Mutating a nanobody against an RNA-binding S4 domain protein

The starting design is a 122-residue nanobody that sits with all three CDR loops against its target, an RNA-binding S4 domain-containing protein from Halanaerobiales. Every structure and binding outcome here is an in silico prediction, not a measurement.

Target sequence: MFDEDKLLNHLHREEDRRLGSHVLDKCEQVLKYHKTQATDFLNPYQIEIAVPLIEQVAEINFKKEGGYHRAERKRLVIFPEYLFPDLIEKQIKIYQLDGNFAFQKLTHRDFLGALMGLGLQRKMIGDILVHSDSAQIIVAAEIQDIIELKLDKVHQVPVEVKEIDESEIIKPVKHEKEILTTVASMRLDSVASSGFGDSRNKMSRDIENEKVKLNWKIESDPAAEVEIGDLISVRGRGRVKVEEQRGISNKGRIKLTLKRLT

Starting nanobody: QVQLVESGGGSAQPGGSLRLSCAVSGSDIDFLYMGWFRQAPGKQRELVARIIRIIGFTNYADSVKGRFTISRDNGWNTVYLQSNSLKPEDSAVYYCNVYNFQDDEYGNNKYWGQGTQVTVSS

Predicted starting complex, target first:
Amino acid sequence: MFDEDKLLNHLHREEDRRLGSHVLDKCEQVLKYHKTQATDFLNPYQIEIAVPLIEQVAEINFKKEGGYHRAERKRLVIFPEYLFPDLIEKQIKIYQLDGNFAFQKLTHRDFLGALMGLGLQRKMIGDILVHSDSAQIIVAAEIQDIIELKLDKVHQVPVEVKEIDESEIIKPVKHEKEILTTVASMRLDSVASSGFGDSRNKMSRDIENEKVKLNWKIESDPAAEVEIGDLISVRGRGRVKVEEQRGISNKGRIKLTLKRLT
Amino acid sequence: QVQLVESGGGSAQPGGSLRLSCAVSGSDIDFLYMGWFRQAPGKQRELVARIIRIIGFTNYADSVKGRFTISRDNGWNTVYLQSNSLKPEDSAVYYCNVYNFQDDEYGNNKYWGQGTQVTVSS
Repeated sequence: MFDEDKLLNHLHREEDRRLGSHVLDKCEQVLKYHKTQATDFLNPYQIEIAVPLIEQVAEINFKKEGGYHRAERKRLVIFPEYLFPDLIEKQIKIYQLDGNFAFQKLTHRDFLGALMGLGLQRKMIGDILVHSDSAQIIVAAEIQDIIELKLDKVHQVPVEVKEIDESEIIKPVKHEKEILTTVASMRLDSVASSGFGDSRNKMSRDIENEKVKLNWKIESDPAAEVEIGDLISVRGRGRVKVEEQRGISNKGRIKLTLKRLT
Repeated sequence: QVQLVESGGGSAQPGGSLRLSCAVSGSDIDFLYMGWFRQAPGKQRELVARIIRIIGFTNYADSVKGRFTISRDNGWNTVYLQSNSLKPEDSAVYYCNVYNFQDDEYGNNKYWGQGTQVTVSS
């Protein structure tokens, strides 16, 4: 059906090639059986692999389902091009979790841990939105029974589970702090250390120890080049976006605007 | 709201070169790819070249591979198409294209320029 070697030869990591192959298999199933297919929840890096592949396949179309407009993790729903997207059955479910969170502050990790403890894989779980009095989770539609029947606590806190509509999602509030700084070069260790307020040596060790992601992919080279628009994530420390270059100083240092995201 | 302005089109002799430019403004830097499509009279619009931002891969149509080079500036405010060894078959309206990772308020994520004509004499 497809020449996978030709379509996937630009993907050098085995896991990326496997993703590409699964996406092409989904497309083949749509063409063969005229039946809607959905990918796992994909992060933005994986979406960049998948979308161009789907677009190379004639006679199919797709939509992205993440539960809300700016969702980070999304399923790609692939269907025959003759179908209207509004008629395609949703492949995600959204749940609100209510509980007494005043006595025990729960984190994203706690909710993810509870879901994984039910035997669910990360690939079936979309964004987890943690609020002061509640949480909202986005999951693959096919696991609704497990969620509705088995999810009754997170950590030690009993929770009440209710399916909600996309319109009921409390969208994340962006908390951004602008950082005006200079760096000697666009190296990952230099930009990240400036954005997170660490020494370059400490940041270099964190990068080498695989605690840092550049655009959702683990980056272990402290010298990796960073570009305007890149997102740097440090485990347990949050994210920094490289917003713009404001110029070059008299001493040749690069003037950057960074946004620290909390 | 993303705005795309193409320039650099025009006439060329066979074997000649043109450099197309696309100025991108008003965009969120959170795009998935930028690229060029073309449409000849009586034909469907086809991909010419694109750059996928995070993975860094460039897609080229087989018909232009080795002759055309897509590039961009450091800030992703301009995308270029260096079109070498031009053939009469390359004559078309060339459209700049951005696929934004985030949908706009109307659900759209693809944006197109108005197009620039490239004509290669036979």

Numbering runs sequentially along each chain, with no antibody scheme. Much of the interface lies along the target helix bearing I47, E48, V51, P52 and E55. The binder's L32 and Y99 cover target V51, its Y33, R50 and K110 make polar contacts with target E55, and the backbone of its I54 and I55 hydrogen-bonds to target E48. To one side, CDR3 reaches the target's K64, H69 and R70. To the other, the binder's framework R72 pairs with target E227.

Mutations always refer to the binder. Each mutant is built on and compared with the reference, meaning the best design so far.

1. This mutant combines Y33Q, F57L, Y99N and F101L. On the target, Y33 hydrogen-bonds to E55, F57 rests on H10 and Y99 covers V51, while F101 lies against P44, I47 and K74 and bonds to K64 through its backbone. Adding these mutations should make binding weaker. The model cannot place the mutant reliably, so there are no new contacts to read. Trading aromatic rings for smaller side chains probably strips away too much buried surface, though no single mutation can be blamed.

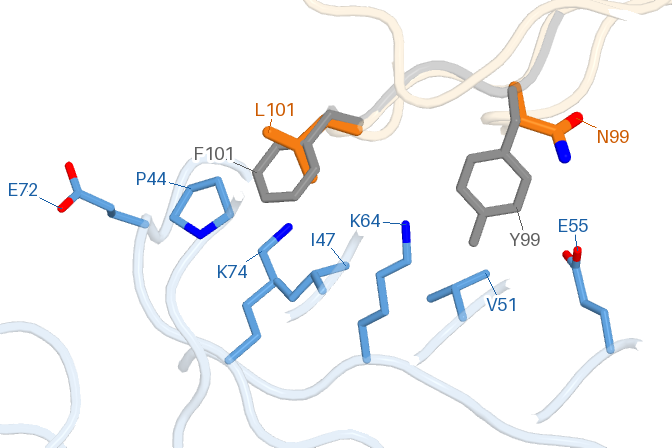
F101L and Y99N near target P44, I47, V51 and K64, with old side chains in gray, new ones in orange and target residues in blue. Dashes in these pictures mark polar contacts in a single prediction; the text goes by what most predictions agree on, which may be fewer bonds.

2. Next come I55A and Q102D. I55 touches target Y45 and bonds to target E48 through its backbone, and Q102 leans on target R70. The predicted takeaway for this pair: binding improves, and the mutant becomes the reference. A55 keeps both contacts, and D102 adds a salt bridge to R70, although the binder's I29, I52 and F101 each give up some packing. An acid beside an arginine is a plausible source of the gain, but the alanine may contribute too.

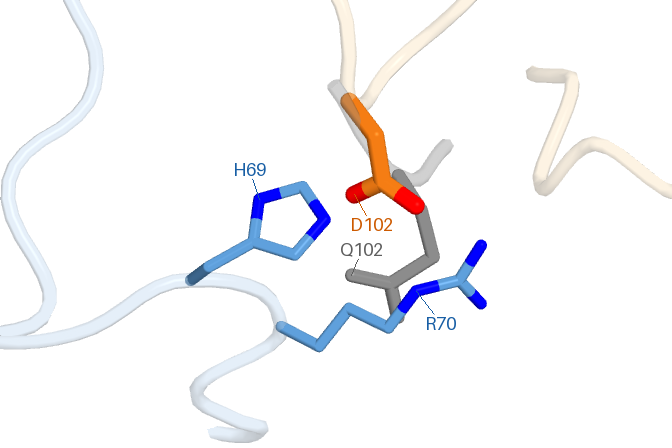
Q102D beside target H69 and R70.

3. Here the mutations are F31V, L32Q, R53K and Y99S. F31 only grazes target E48, and R53 only grazes target E48 and G229. L32 sits against target E48 and V51, with Y99 also on V51. This sequence is predicted to bind the target far more loosely, and no dependable pose emerges. My guess is that making both of V51's partners polar spoils a hydrophobic patch, though the other mutations could share the blame.

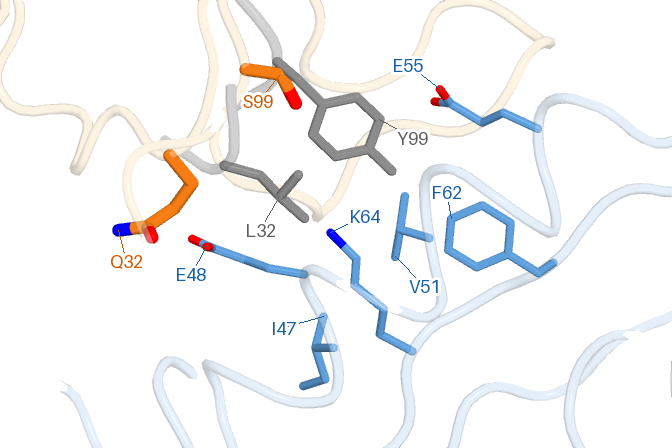
L32Q and Y99S laid onto the reference pose, near target I47, E48, V51 and E55.

4. Y33A and Y99R replace a pair of tyrosines. Y33 lies against target E55 and hydrogen-bonds to it, and Y99 covers target V51. Adding these should make binding much weaker. The complex is too uncertain to inspect. Alanine cannot make the tyrosine's hydrogen bond, and a charged arginine is probably a poor cover for a valine, even with a glutamate nearby.

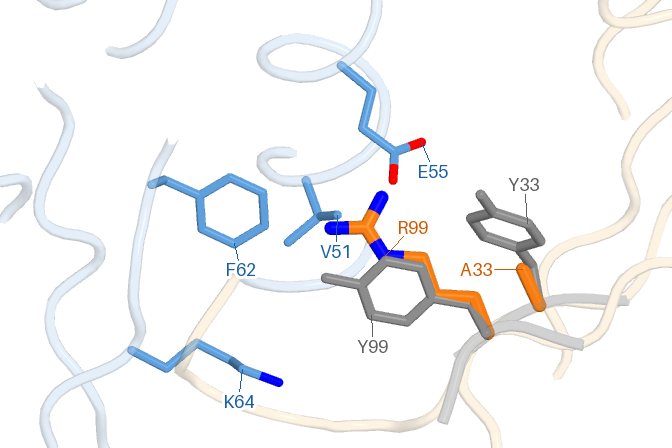
Y99R and Y33A laid onto the reference pose, near target V51 and E55.

5. R50V and N59Q both fall in CDR2. R50 rests on target P52 and forms a salt bridge with target E55, while N59 just brushes P52. The takeaway from the model: binding deteriorates sharply, and the binder has no trustworthy placement. Valine has neither the reach nor the charge of arginine, making R50V the likelier cause, though it is not tested alone.

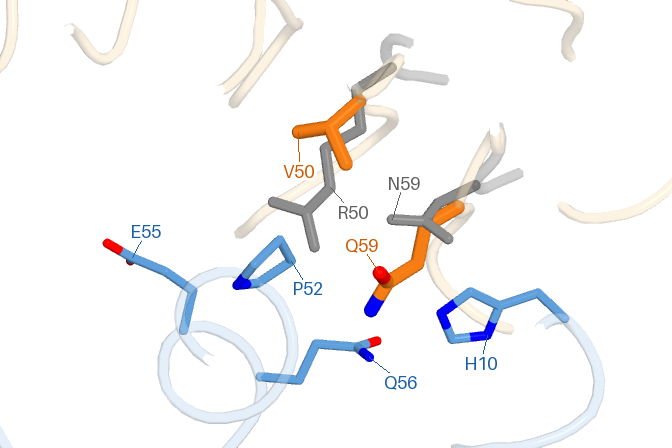
N59Q and R50V near target H10, P52, E55 and Q56.

6. D102L is a single mutation of the aspartate that touches target R70 and pairs with its charge. The leucine version is predicted to bind more loosely. L102 still lies against R70, but the salt bridge is gone. Together with the earlier move from glutamine to aspartate, this suggests that the position benefits from a negative charge and that contact alone is worth less.

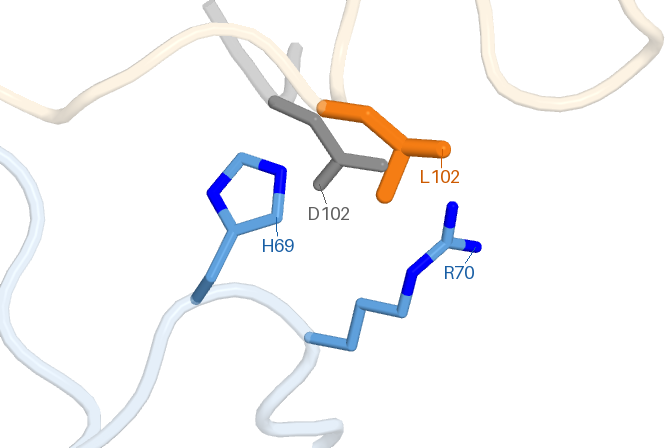
D102L beside target H69 and R70.

7. This mutant pairs Y99G with E105W in CDR3. Y99 covers target V51, whereas E105 has no lasting contact with the target. Adding them should make binding far weaker, and the model settles on no convincing arrangement. Glycine removes the side chain over V51 and may make the loop floppier. Whether the tryptophan does harm of its own is unclear.

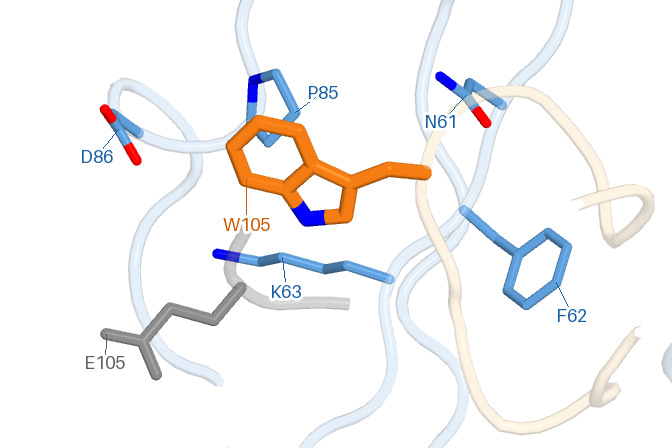
E105W laid onto the reference pose, near target N61, F62, K63, P85 and D86.

8. A55K, F57T, N59F and K110A go in together. On the target, A55 touches Y45 and makes a backbone bond to E48, F57 rests on H10 and L11, N59 skims P52, and K110 pairs with E55. The computed takeaway: binding deteriorates badly. Without a credible pose I can only list suspects: lost hydrophobic cover at 57, a lost salt bridge at 110, and extra bulk at 55 and 59.

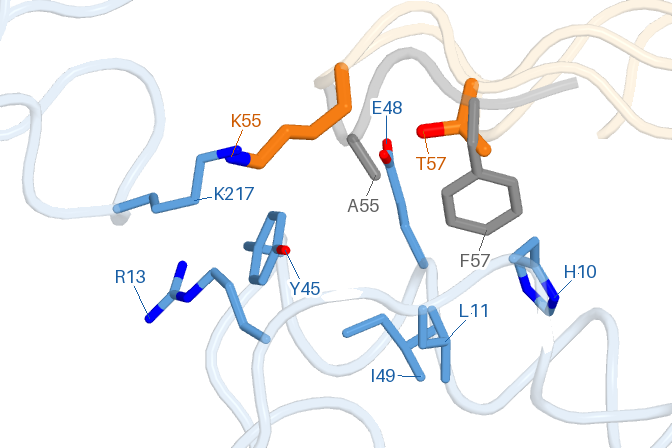
A55K and F57T laid onto the reference pose, near target H10, L11, Y45 and E48.

9. N100S and D104I also sit in CDR3. N100 makes only glancing contact with target K64, and D104 has no consistent partner on the target. This sequence is expected to bind about as tightly as the reference, which stays in place. Neither new side chain holds a contact, which probably explains why even swapping an acid for a hydrophobic residue matters so little here.

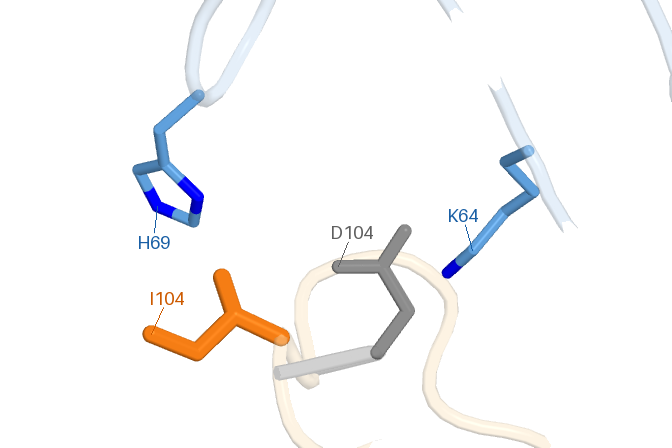
D104I near target K64 and H69.

10. L32F and Y99I keep both positions hydrophobic but change their shapes. L32 lies against target E48 and V51, and Y99 shares V51. Adding this pair should make binding much weaker. No reliable complex comes out. Hydrophobicity alone seems insufficient around V51: the phenylalanine may crowd the helix, the isoleucine may fall short of it, or both.

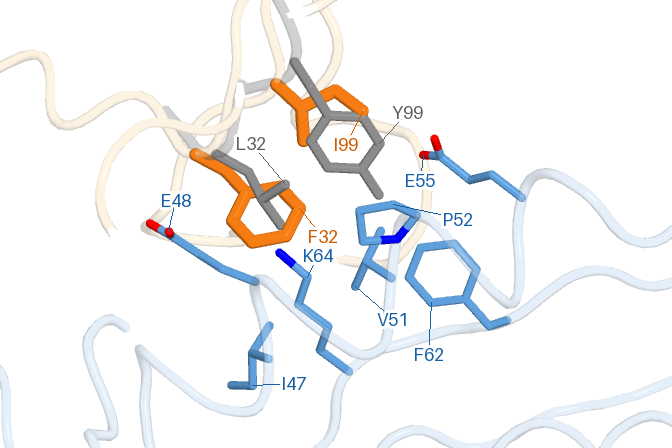
L32F and Y99I near target I47, E48, V51 and E55.

11. Y99W alone exchanges the tyrosine over target V51 for another aromatic residue. The predicted takeaway: binding deteriorates steeply, again without a dependable pose. This time the position is isolated. Tryptophan is larger and lacks the hydroxyl, so the site probably needs tyrosine's particular fit. That agrees with every earlier mutant at 99, whether the replacement is small, polar, charged or aliphatic.

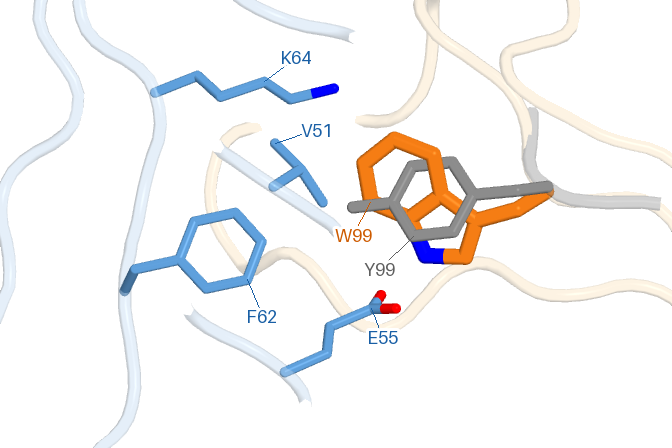
Y99W near target V51, E55, F62 and K64.

12. R50K and R53Y replace the arginines of CDR2. R50 contacts target P52 and E55, while R53 lightly touches target E48 and G229. The sequence with both is predicted to bind far more loosely, and its position on the target is unresolved. Lysine keeps the charge at 50 but lacks the flat guanidinium group, so shape may matter there. This mutant cannot separate that from an effect of the tyrosine.

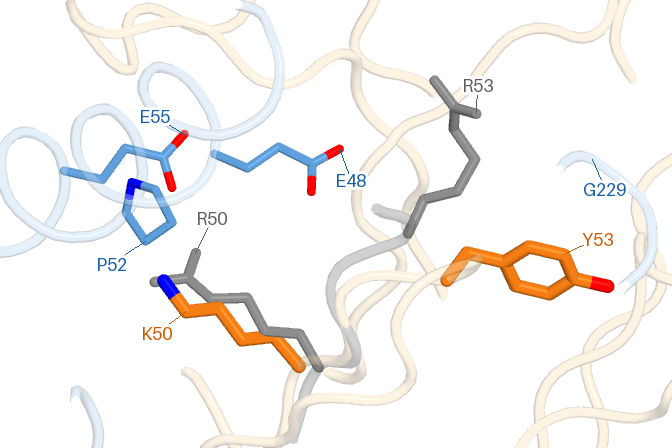
R50K and R53Y laid onto the reference pose, near target E48, P52, E55 and G229.

13. G56R puts a long, charged side chain on a CDR2 glycine that has no regular contact with the target. Adding G56R should make binding much tighter, and this mutant becomes the reference. R56 forms salt bridges with target E227 and D230, lies along E227 and hydrogen-bonds to the backbone of target E225. Elsewhere, the binder's D30 pairs with target K241, and its R50 and I52 gain contacts with target P52. The likely reason for the gain is that arginine reaches an acidic patch that glycine leaves unused.

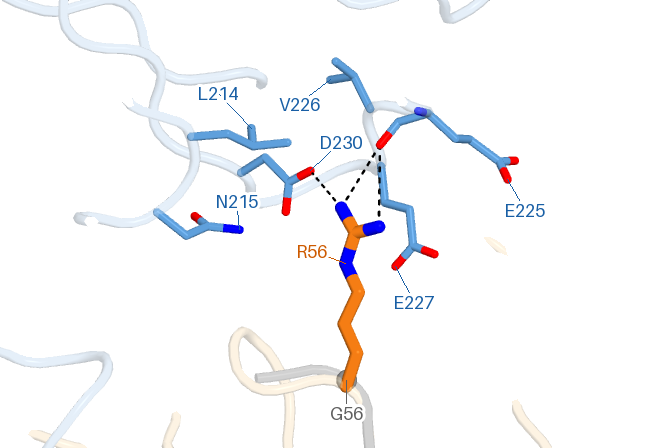
G56R near target N215, E225, E227 and D230.

14. This mutant carries I52L, R53Y, F57I and Y106S. On the target, I52 touches E48 and P52, R53 bonds to E48 through its own backbone and to the backbone of G229, and F57 rests on H10. Y106 has no stable contact. The modelled takeaway: binding improves, and all of these are carried into the new reference. L52 touches only E48, Y53 keeps the backbone bond to E48, and I57 covers both H10 and L11. S106 stays out of contact. The binder's Y33, N59 and Y99 gain packing against target P52, H10 and E55 respectively, while D30 loses its salt bridge and R50 loses its polar links to P52 and E55. A closer overall fit may outweigh those losses, but no one mutation can take the credit. Since Y53 is tolerated here, R50K looks the likelier problem in mutant 12.

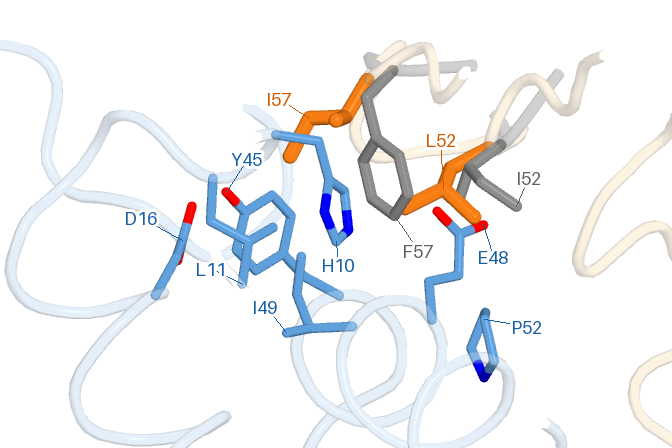
F57I and I52L near target H10, L11, E48 and P52.

15. L52I restores the original isoleucine in place of the leucine that lies against target E48. The isoleucine version is predicted to bind far more loosely. I52 still touches E48, the binder's R50 regains its salt bridge with target E55, and its W76 gains a hydrogen bond to the backbone of target I228, so the contacts do not explain the drop. Isoleucine serves in the earlier references, so perhaps its branch near the backbone fits poorly only with the new neighbors at 53 and 57.

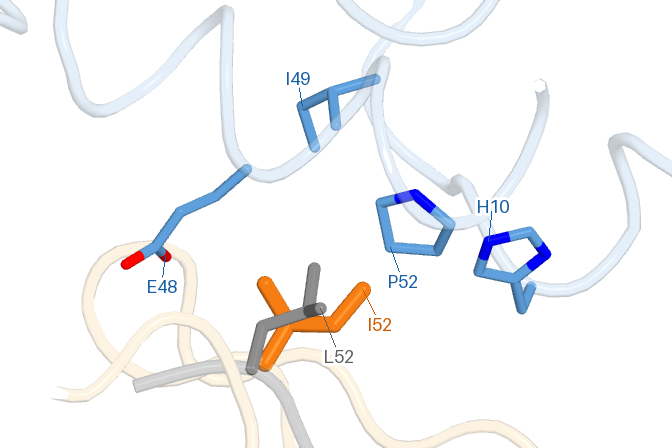
L52I near target H10, E48, I49 and P52.

16. Y53H changes the tyrosine whose backbone hydrogen-bonds to target E48. Adding Y53H should make essentially no difference to binding, and the reference keeps its tyrosine. H53 makes the same bond. Because that contact uses the main chain, the choice of ring probably matters little.

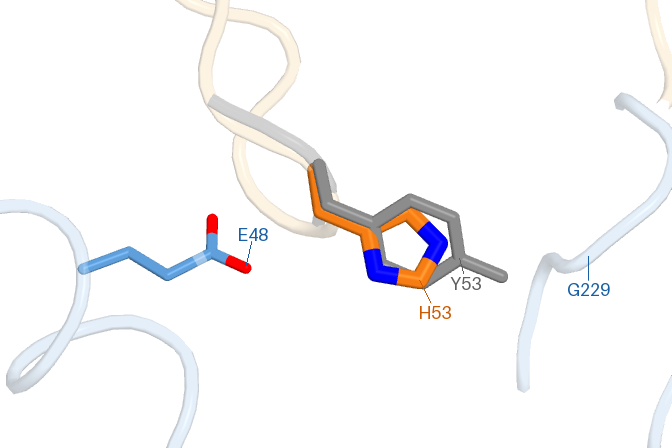
Y53H near target E48 and G229.

The best design overall is mutant 14, which differs from the start by I52L, R53Y, I55A, G56R, F57I, Q102D and Y106S. Its interface is modelled with confidence, and it is predicted to bind far more tightly than the starting design.

Final nanobody: QVQLVESGGGSAQPGGSLRLSCAVSGSDIDFLYMGWFRQAPGKQRELVARILYIARITNYADSVKGRFTISRDNGWNTVYLQSNSLKPEDSAVYYCNVYNFDDDESGNNKYWGQGTQVTVSS

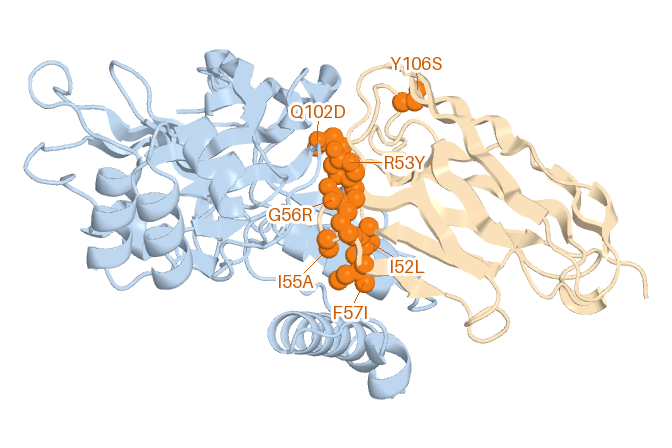
The whole final complex, with the target in pale blue, the binder in pale orange and side chains that differ from the start as orange spheres.

So what does this target want? The predictions favor a close fit along its E48 to E55 helix. The binder's Y99 over target V51 is the clearest requirement, since even tryptophan fails to replace it. They also favor keeping binder L32, Y33, R50, F101 and K110, although these are only changed in combinations. In CDR2, the backbone at 53 to 55 holds target E48, and I54 lies among target P44, Y45, N215 and W216. The final loop prefers leucine at 52, accepts tyrosine or histidine at 53 and alanine at 55, and does well with isoleucine at 57 over target H10 and L11.

At the edges, the predictions favor complementary charges: arginine at binder position 56 for target E227 and D230, and aspartate at 102 for the basic patch of target R70 and K74, with K74 as its salt-bridge partner in the final model. Binder positions 100, 104 and 106 appear tolerant. Avoid reshaping the cover over target V51, removing the charge at 102, or assuming that a conservative swap such as leucine to isoleucine is harmless.